Student: The target is Protein CR006 P-loop domain-containing protein, from Spirosoma agri: MKDKIIIFDDPLSSLDYNRRRRTVREIIKLVSKAKQVIVLSHNDALVHELYCAREVKKSRISYYIGQIEQSSVLLPFDIEDHVKGKDHLNKSYKSLKNFLASPNLSNKNDCLENIRIALESSIKKKNFTLIENHNKTFTDLIKTLEENTAILFRGQNDKSKVIDTLRDLDSVSWPVHHGQACDIDMNWSNSPENITLEELKGYVEDTINLIDHVL

The starting nanobody, numbered sequentially along its chain, is: QVQLQESGGGLVQAGGSLRLSCAVSGSTLPINRMGWYRQAPGKQREFVASILRAGNKYYRDSVKGRFTISRDNAKNTVYLQMNSLKPEDTAVYYCNAIFIDLDDGGRPYDYWGQGTQVTVSS

The predicted pose of the binder on its target:
């Protein structure tokens, strides 16, 4: 067995927690006995549990099988960053939906930041094959989307319209995200304190539409 | 030097129409968002309408169906067609333009016009 490579092709087809735990334990037992163990899976929880297992921490490598045009590619992948990004997306998206259910300005700065987090997380989730640097700002992610011809949007035929919408949403959240520690432009008058409820509602609606139907 | 020039304000009877225009000059950067805000005496400035470079439009609920925003990107000009005007639409209307400096991390810059008075009589 030490000279063998063991491949598990989608070893868990159900959401059963007990079966996932058992599957993980059996795979981990084989890691010490085989030359290499390769696990192919669509299940984020399985992959994350395997990745975080103590027994593999010094020998683990994770990849994503992505698609560029019509070709499959194998790309570096950080499952912990992916799971964190998914949680950030779910939380920020839910916060925006809650805002639409009861619009108010009490937490407008949090709302603006959640727009940015939700869009950033959605872009990273859908296009992680083309994002090499996890520290890219939302502004840099928009530039990546604009420049890369392999990135496709759902339900939109005009890439420039999507990019312009994203840049507008970037601009309204920019002061909240970056703070205002240094401002050398005297014409900065579109601060968060001046945003109206109707504007914020429109921005949140556009954000939700982008996440649900475009990105 | 960026300059915004508003035109088209005036006095009109309720139910009437006006068309506001705002031309932006002096910029080498594309304008990402153009819009209209208004301020009545003793009230805070409020959003009326805005339009992105790609044509996405946003409206204050009280003006939806009555006002139409449009822009001509070649002329850097935004228009606000105001129909079915009501006395509560009386205000100074301000043009706004937002530029984005991609070389400075996407930092936004916004500029405002001087305002044009719209007065709607009963």
């Amino acid at each position: 067995m030490k000279d063998k490579i063991i491949i598990f092709d989608d070893p868990l087809s159900s959401l059963d927690y007990n079966r996932r735990r058992r599957t993980v334990r059996e795979i981990i037992k084989l890691v010490s006995k085989a030359k290499q163990v390769i696990v192919l899976s669509h299940n984020d929880a399985l992959v994350h549990e395997l990745y975080c297992a103590r027994e593999v921490k010094k020998s683990r490598i994770s990849y994503y099988i992505g698609q560029i045009e019509q070709s499959s590619v194998l790309l570096p992948f950080d499952i912990e960053d992916h799971v964190k990004g998914k949680d950030h997306l779910n939380k920020s998206y839910k916060s925006l939906k809650n805002f639409l259910a009861s619009p108010n300005l009490s937490n407008k700065n949090d709302c603006l930041e959640n727009i940015r987090i939700a869009l950033e997380s959605s872009i990273k989730k859908k296009n992680f094959t083309l994002i090499e640097n996890h520290n890219k700002t939302f502004t840099d992610l928009i530039k990546t989307l604009e420049e890369n011809t392999a990135i496709l949007f759902r339900g939109q035929n005009d890439k420039s319209k999507v990019i312009d919408t994203l840049r507008d949403l970037d601009s309204v959240s920019w002061p909240v995200h970056h703070g205002q520690a240094c401002d050398i432009d005297m014409n900065w008058s579109n601060s968060p304190e001046n945003i109206t409820l109707e504007e914020l509602k429109g921005y949140v609606e556009d954000t939700i539409n982008l996440i649900d139907h475009v990105l | 030097q960026v300059q915004l020039q508003e035109s088209g304000g005036g006095l009109v009877q309720a139910g009437g129409s006006l068309r506001l225009s705002c031309a932006v000059s002096g910029s080498t950067l594309p304008i990402n968002r153009m819009g209209w805000y208004r301020q009545a005496p003793g009230k805070q400035r409020e959003f009326v309408a805005s339009i992105l470079r790609a044509g996405n439009k946003y409206y204050r609920d009280s003006v939806k169906g009555r006002f139409t925003i449009s822009r001509d990107n070649a002329k850097n000009t935004v228009y606000l067609q105001m129909n079915s005007l009501k006395p509560e639409d009386t205000a100074v209307y301000y043009c706004n333009a937002i530029f984005i400096d991609l070389d400075d991390g996407g930092r936004p810059y916004d500029y405002w016009g001087q305002g044009t008075q719209v007065t709607v009589s009963s």

Tutor: Every structure and outcome here comes from computational prediction, with nothing measured in an experiment.

Student: What happens with Y58->W/P108->D in the binder?

Tutor: Y58 in CDR2 hydrogen-bonds to target D206, and P108 in CDR3 rests against target S171, W174 and W188. Predicted binding is greatly reduced against the starting design, our reference. The mutant cannot be placed reliably, so contacts cannot tell us which swap is responsible.

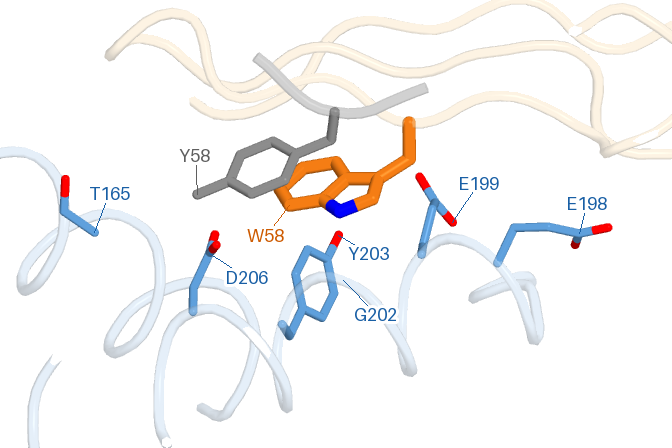
Y58->W near target Y203 and D206, with the old side chain gray, the new one orange and target residues blue. The close-ups each come from a single predicted structure, whose polar contacts are dashed; only those that persist from model to model count as bonds in the text.

Student: What about L102->H/Y111->F in CDR3?

Tutor: L102 lies against target R167, while Y111 has no stable partner. Predicted binding is unchanged. Histidine keeps the R167 contact and phenylalanine only grazes target N187, so the new side chains seem to fill similar roles.

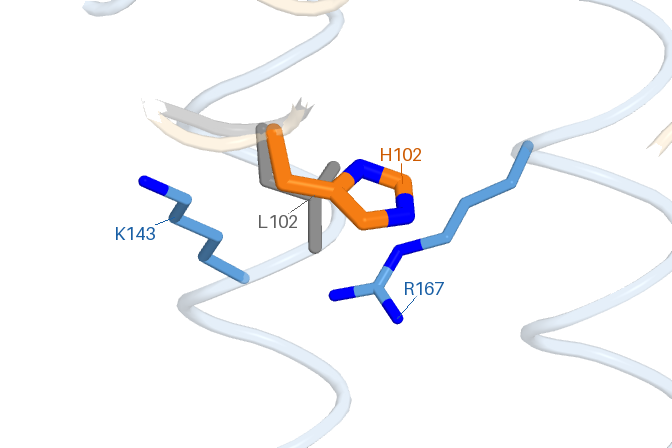
L102->H with target K143 and R167.

Student: And A54->S/R107->L?

Tutor: A54 in CDR2 touches target K161 and D164. R107 in CDR3 meets target W174 and W188 and forms a salt bridge with D183. The pair leaves predicted binding unchanged. Leucine loses most of arginine's contacts, but the binder shifts: S54 hydrogen-bonds to target D168, and binder R33 trades target D168 for E199, perhaps compensating.

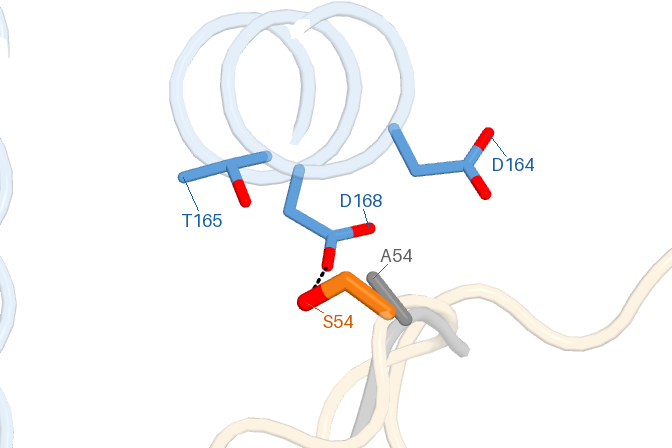
A54->S with target D164, T165 and D168, the old binder overlaid on the new pose.

Student: How does G105->S fare?

Tutor: This CDR3 glycine hydrogen-bonds through its backbone to target T139 and W174. Predicted binding stays level. Serine preserves those bonds, which need no particular side chain.

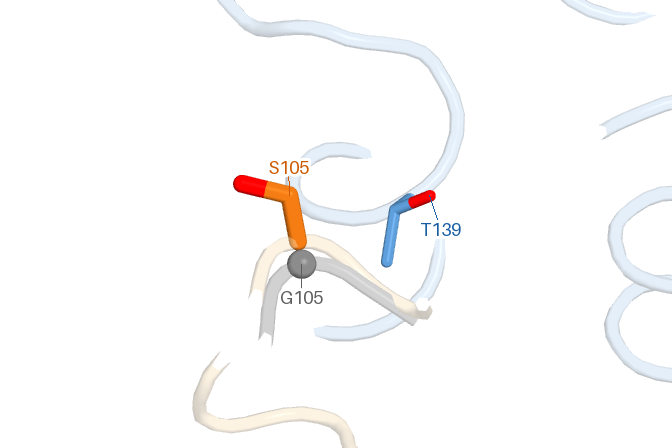
G105->S beside target T139.

Student: What does Y109->Q do?

Tutor: Y109, in CDR3, makes no lasting contact with the target. Predicted binding is unchanged. Glutamine finds no partner either, suggesting that the ring contributes little to the interface.

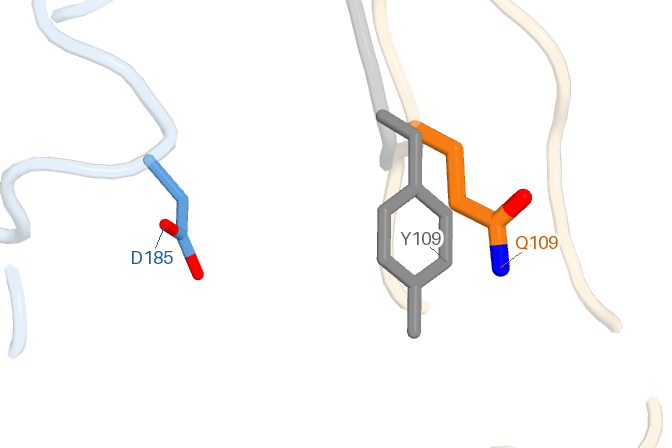
Y109->Q with target D185.

Student: And I100->L/D110->Q, in the same loop?

Tutor: I100 touches target R167 and S171, and D110 hydrogen-bonds to target S189 and N190. This mutant matches the reference in predicted binding. Leucine retains R167, while glutamine reaches the target's N187 backbone and W188, apparently exchanging one hold on that loop for another.

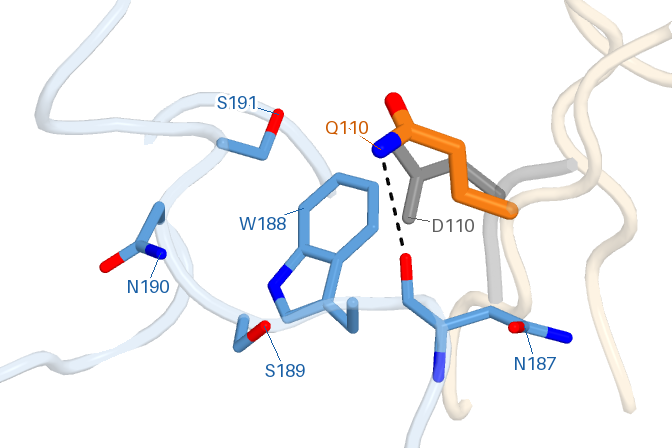
D110->Q beside the target loop from N187 to S191.

Student: What about a charge, with L102->E?

Tutor: The leucine leans on target R167. Predicted binding is unchanged. Glutamate forms a salt bridge with R167 but also sits near target E146, whose like charge may cancel the gain.

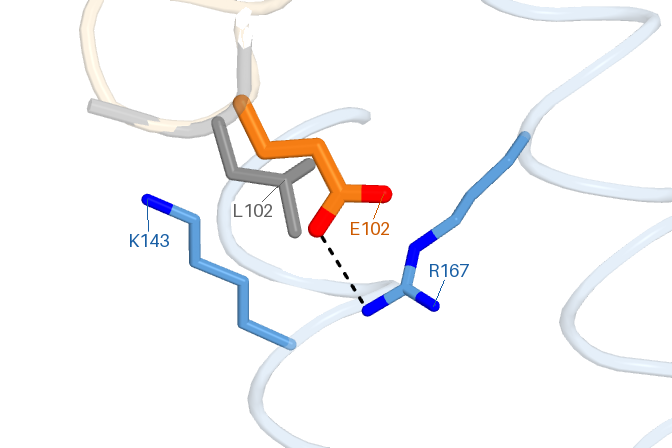
L102->E with target K143 and R167.

Student: What comes of L52->K/R107->F?

Tutor: L52 in CDR2 sits against target T165 and D168, while R107 engages target W174, W188 and D183. Predicted binding is reduced. In a shifted pose, lysine meets target D168, S171 and Y203, and phenylalanine only skims target W174 and Q180. Losing R107 is tolerated in the earlier leucine mutant, which casts suspicion on lysine, but neither swap is isolated.

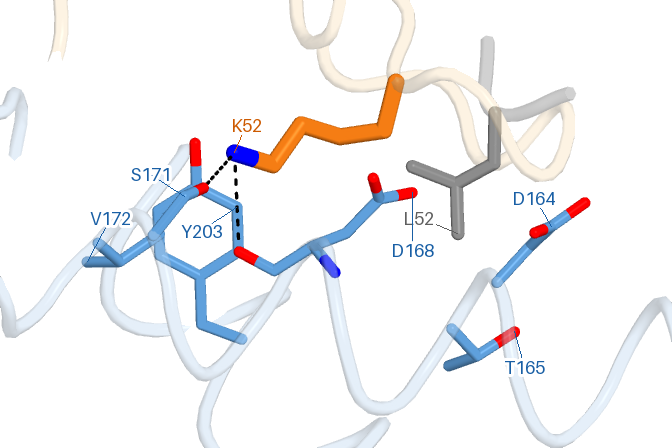
L52->K among target D168, S171 and Y203.

Student: And Y111->V?

Tutor: Y111 has no consistent target partner. There is no change in predicted binding. Valine has none either, so, as with phenylalanine, the interface seems indifferent.

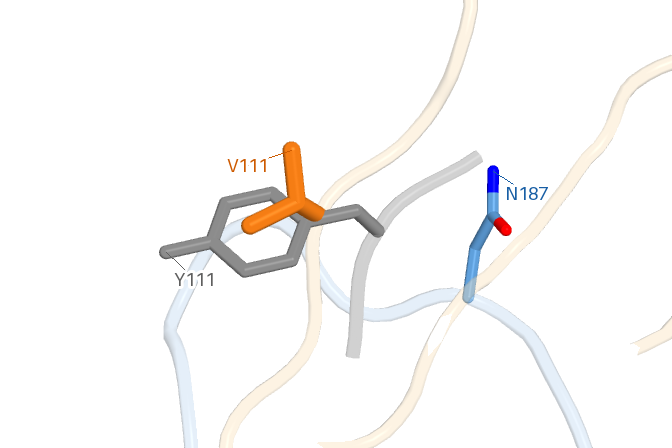
Y111->V with target N187.

Student: What does A54->S do alone?

Tutor: A54 touches target K161 and D164, with a backbone hydrogen bond to the latter. Predicted binding holds steady. Serine keeps only the packing against D164, so its hydroxyl appears to offer no net benefit. The starting design remains the reference.

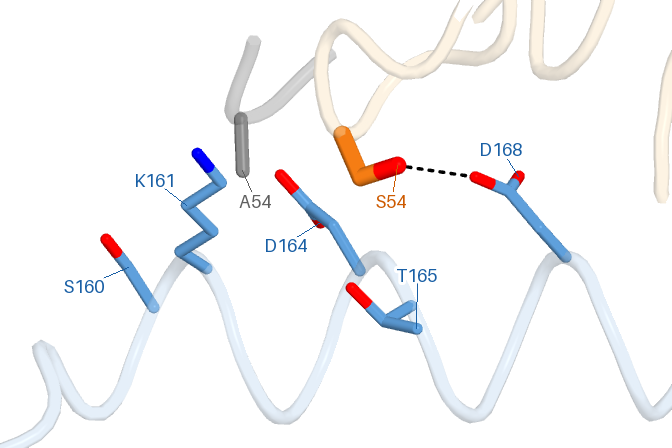
A54->S near target K161, D164 and D168.

Student: How about I31->V in CDR1?

Tutor: I31 makes no persistent target contact. Predicted binding is improved, and this mutant becomes the reference. Valine makes none either, so direct contacts do not explain the gain. Elsewhere, binder R53 gains a salt bridge to target D164 and binder N56 a hydrogen bond to target D206, while binder R33 exchanges its salt bridge to target D168 for a backbone hydrogen bond. The smaller side chain may let the loops settle differently.

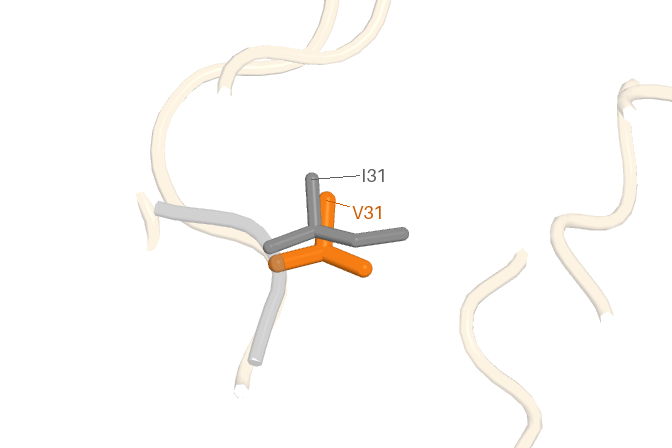
I31->V, with no target residue near enough to show.

Student: With V31 in place, what about L52->R/I98->K?

Tutor: L52 rests on target D168, and I98 in CDR3 brushes target S189 and N190. Predicted binding is sharply reduced. Arginine gains a salt bridge to target D206, but lysine hardly reaches target S171 and N190, and binder R33 and Y58 lose contacts. Partly burying long, charged side chains may cost more than the bridge returns, though either swap could be responsible.

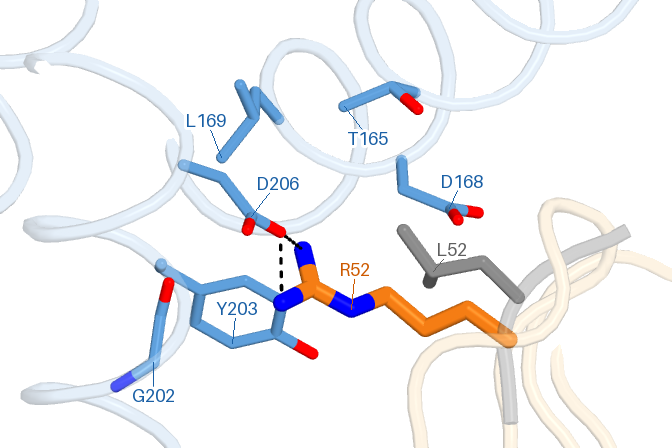
L52->R with target D168, Y203 and D206.

Student: And N32->G?

Tutor: N32 in CDR1 lightly touches target R167 and D168. The swap improves predicted binding, so G32 joins V31 in the reference. Glycine merely grazes D168, but binder R33 now forms a salt bridge with target E199 and a hydrogen bond with target S189, which the binder's framework Y37 also touches. Glycine's small size and flexibility may permit this rearrangement.

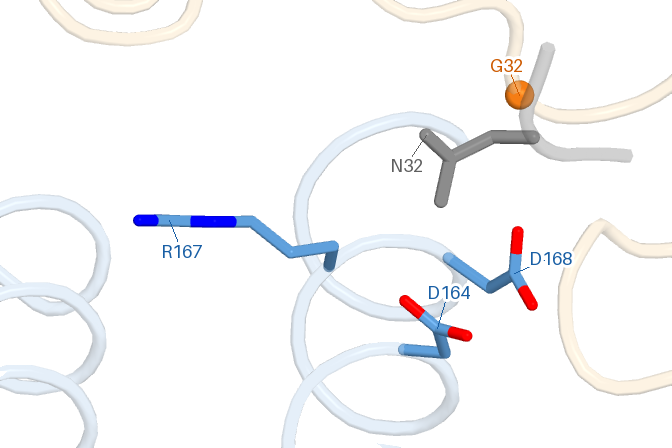
N32->G near target D164, R167 and D168.

Student: What happens with L52->W?

Tutor: L52 now lies against target D168 and Y203. Predicted binding is unchanged, so leucine stays. Tryptophan also reaches target T165 and L169, but binder R33 and S50 lose their bonds to target E199. A large hydrophobic group seems to fit, with its gains offset elsewhere.

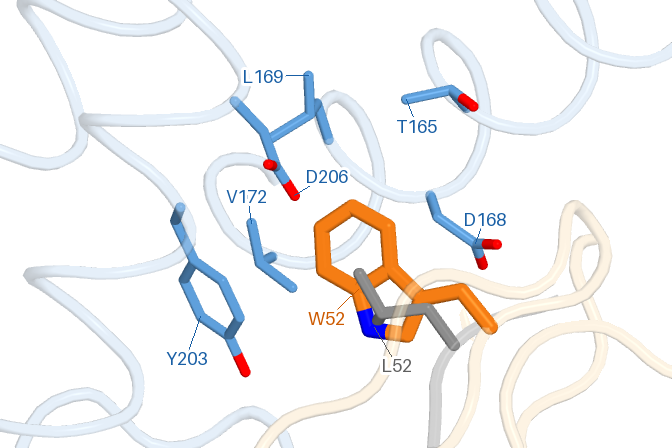
L52->W among target T165, D168, L169 and Y203.

Student: And A54->H/N96->K?

Tutor: A54 touches target D164 and T165, and its backbone bonds to target D168. N96 in CDR3 hydrogen-bonds to target S189. Predicted binding is reduced. Histidine contacts target K161 and T165, lysine touches S189 without the hydrogen bond, and binder R33 loses its bridge to target E199. Either larger side chain might be disturbing the fit.

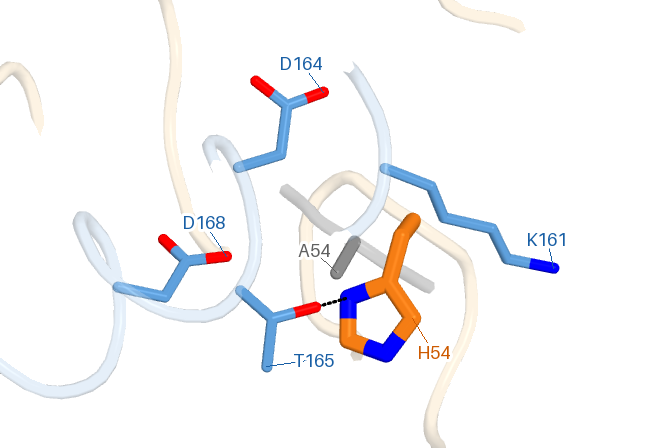
A54->H with target K161, D164, T165 and D168.

Student: What does P108->D do by itself?

Tutor: P108 nestles against target W174 and W188. Predicted binding is unchanged, and proline stays. Aspartate scarcely reaches W188, but binder D103 gains a salt bridge to target K143, possibly compensating. This hints that the loss with Y58->W/P108->D involves the tryptophan, although the reference has since changed.

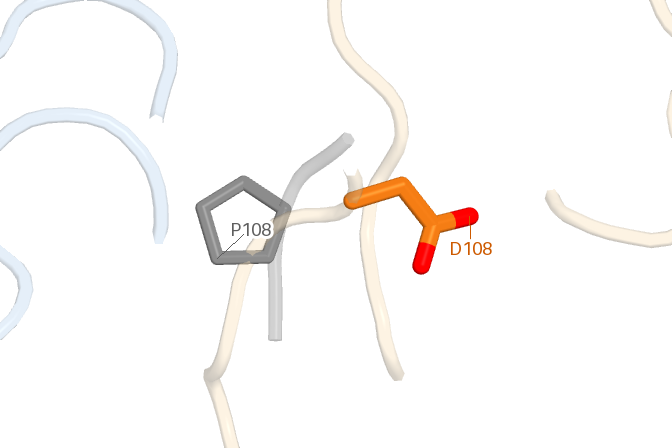
P108->D, with the old binder overlaid on the new pose and no target residue near enough to show.

Student: How does N56->S/N96->S fare?

Tutor: N56 in CDR2 hydrogen-bonds to target D206, and N96 to target S189. Predicted binding is improved, and both swaps enter the reference. S56 keeps the D206 bond, S96 only brushes S189, and binder R33 gains contact with target V172. Shorter polar side chains may allow a closer fit, but neither swap can be credited alone.

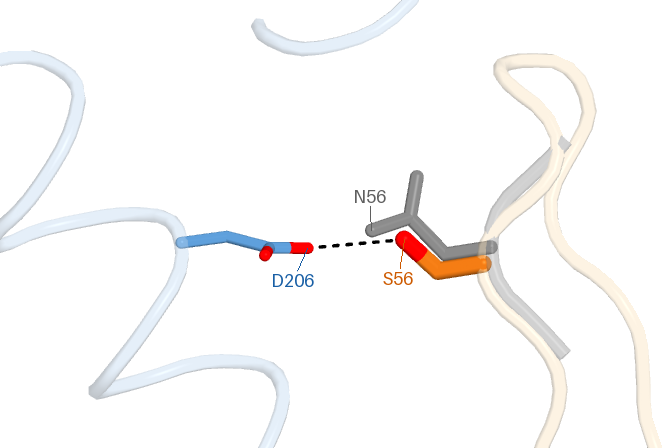
N56->S beside target D206.

Student: Which design is best overall?

Tutor: It carries I31->V/N32->G/N56->S/N96->S, with a confidently modelled interface and greatly improved predicted binding over the start: QVQLQESGGGLVQAGGSLRLSCAVSGSTLPVGRMGWYRQAPGKQREFVASILRAGSKYYRDSVKGRFTISRDNAKNTVYLQMNSLKPEDTAVYYCSAIFIDLDDGGRPYDYWGQGTQVTVSS

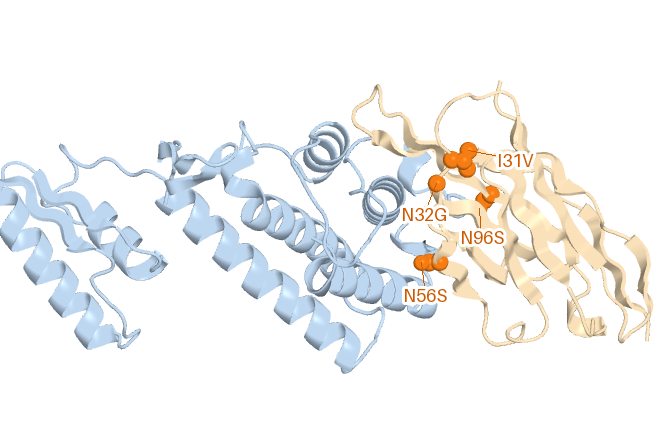
The final complex, with the target pale blue, the binder pale orange and side chains that differ from the start as orange spheres.

Student: So what does this target want from a binder?

Tutor: The predictions favor positive and polar partners for its acidic helices: binder R53 for target D164, binder R33 and S50 for target E199, binder K64 for target E198, and binder S56 for target D206. Hydrophobic and aromatic side chains pack alongside, with binder L52 and Y58 against target Y203, and binder F47 against target T196 and E199.

In CDR3, R107 and P108 cover target W174, and D110 hydrogen-bonds to target W188 and S189, though each tolerates replacement in some mutant. The predictions also favor smaller residues at binder positions 31 and 32, and serines together at 56 and 96, apparently helping other residues settle.

They disfavor adding positive charge simply because the surface is acidic. Mutants with lysine or arginine at binder position 52, 96 or 98 all lose predicted binding, as do those with H54, W58 or F107. Each of those swaps comes paired with another, so the combinations are what the predictions most clearly warn against.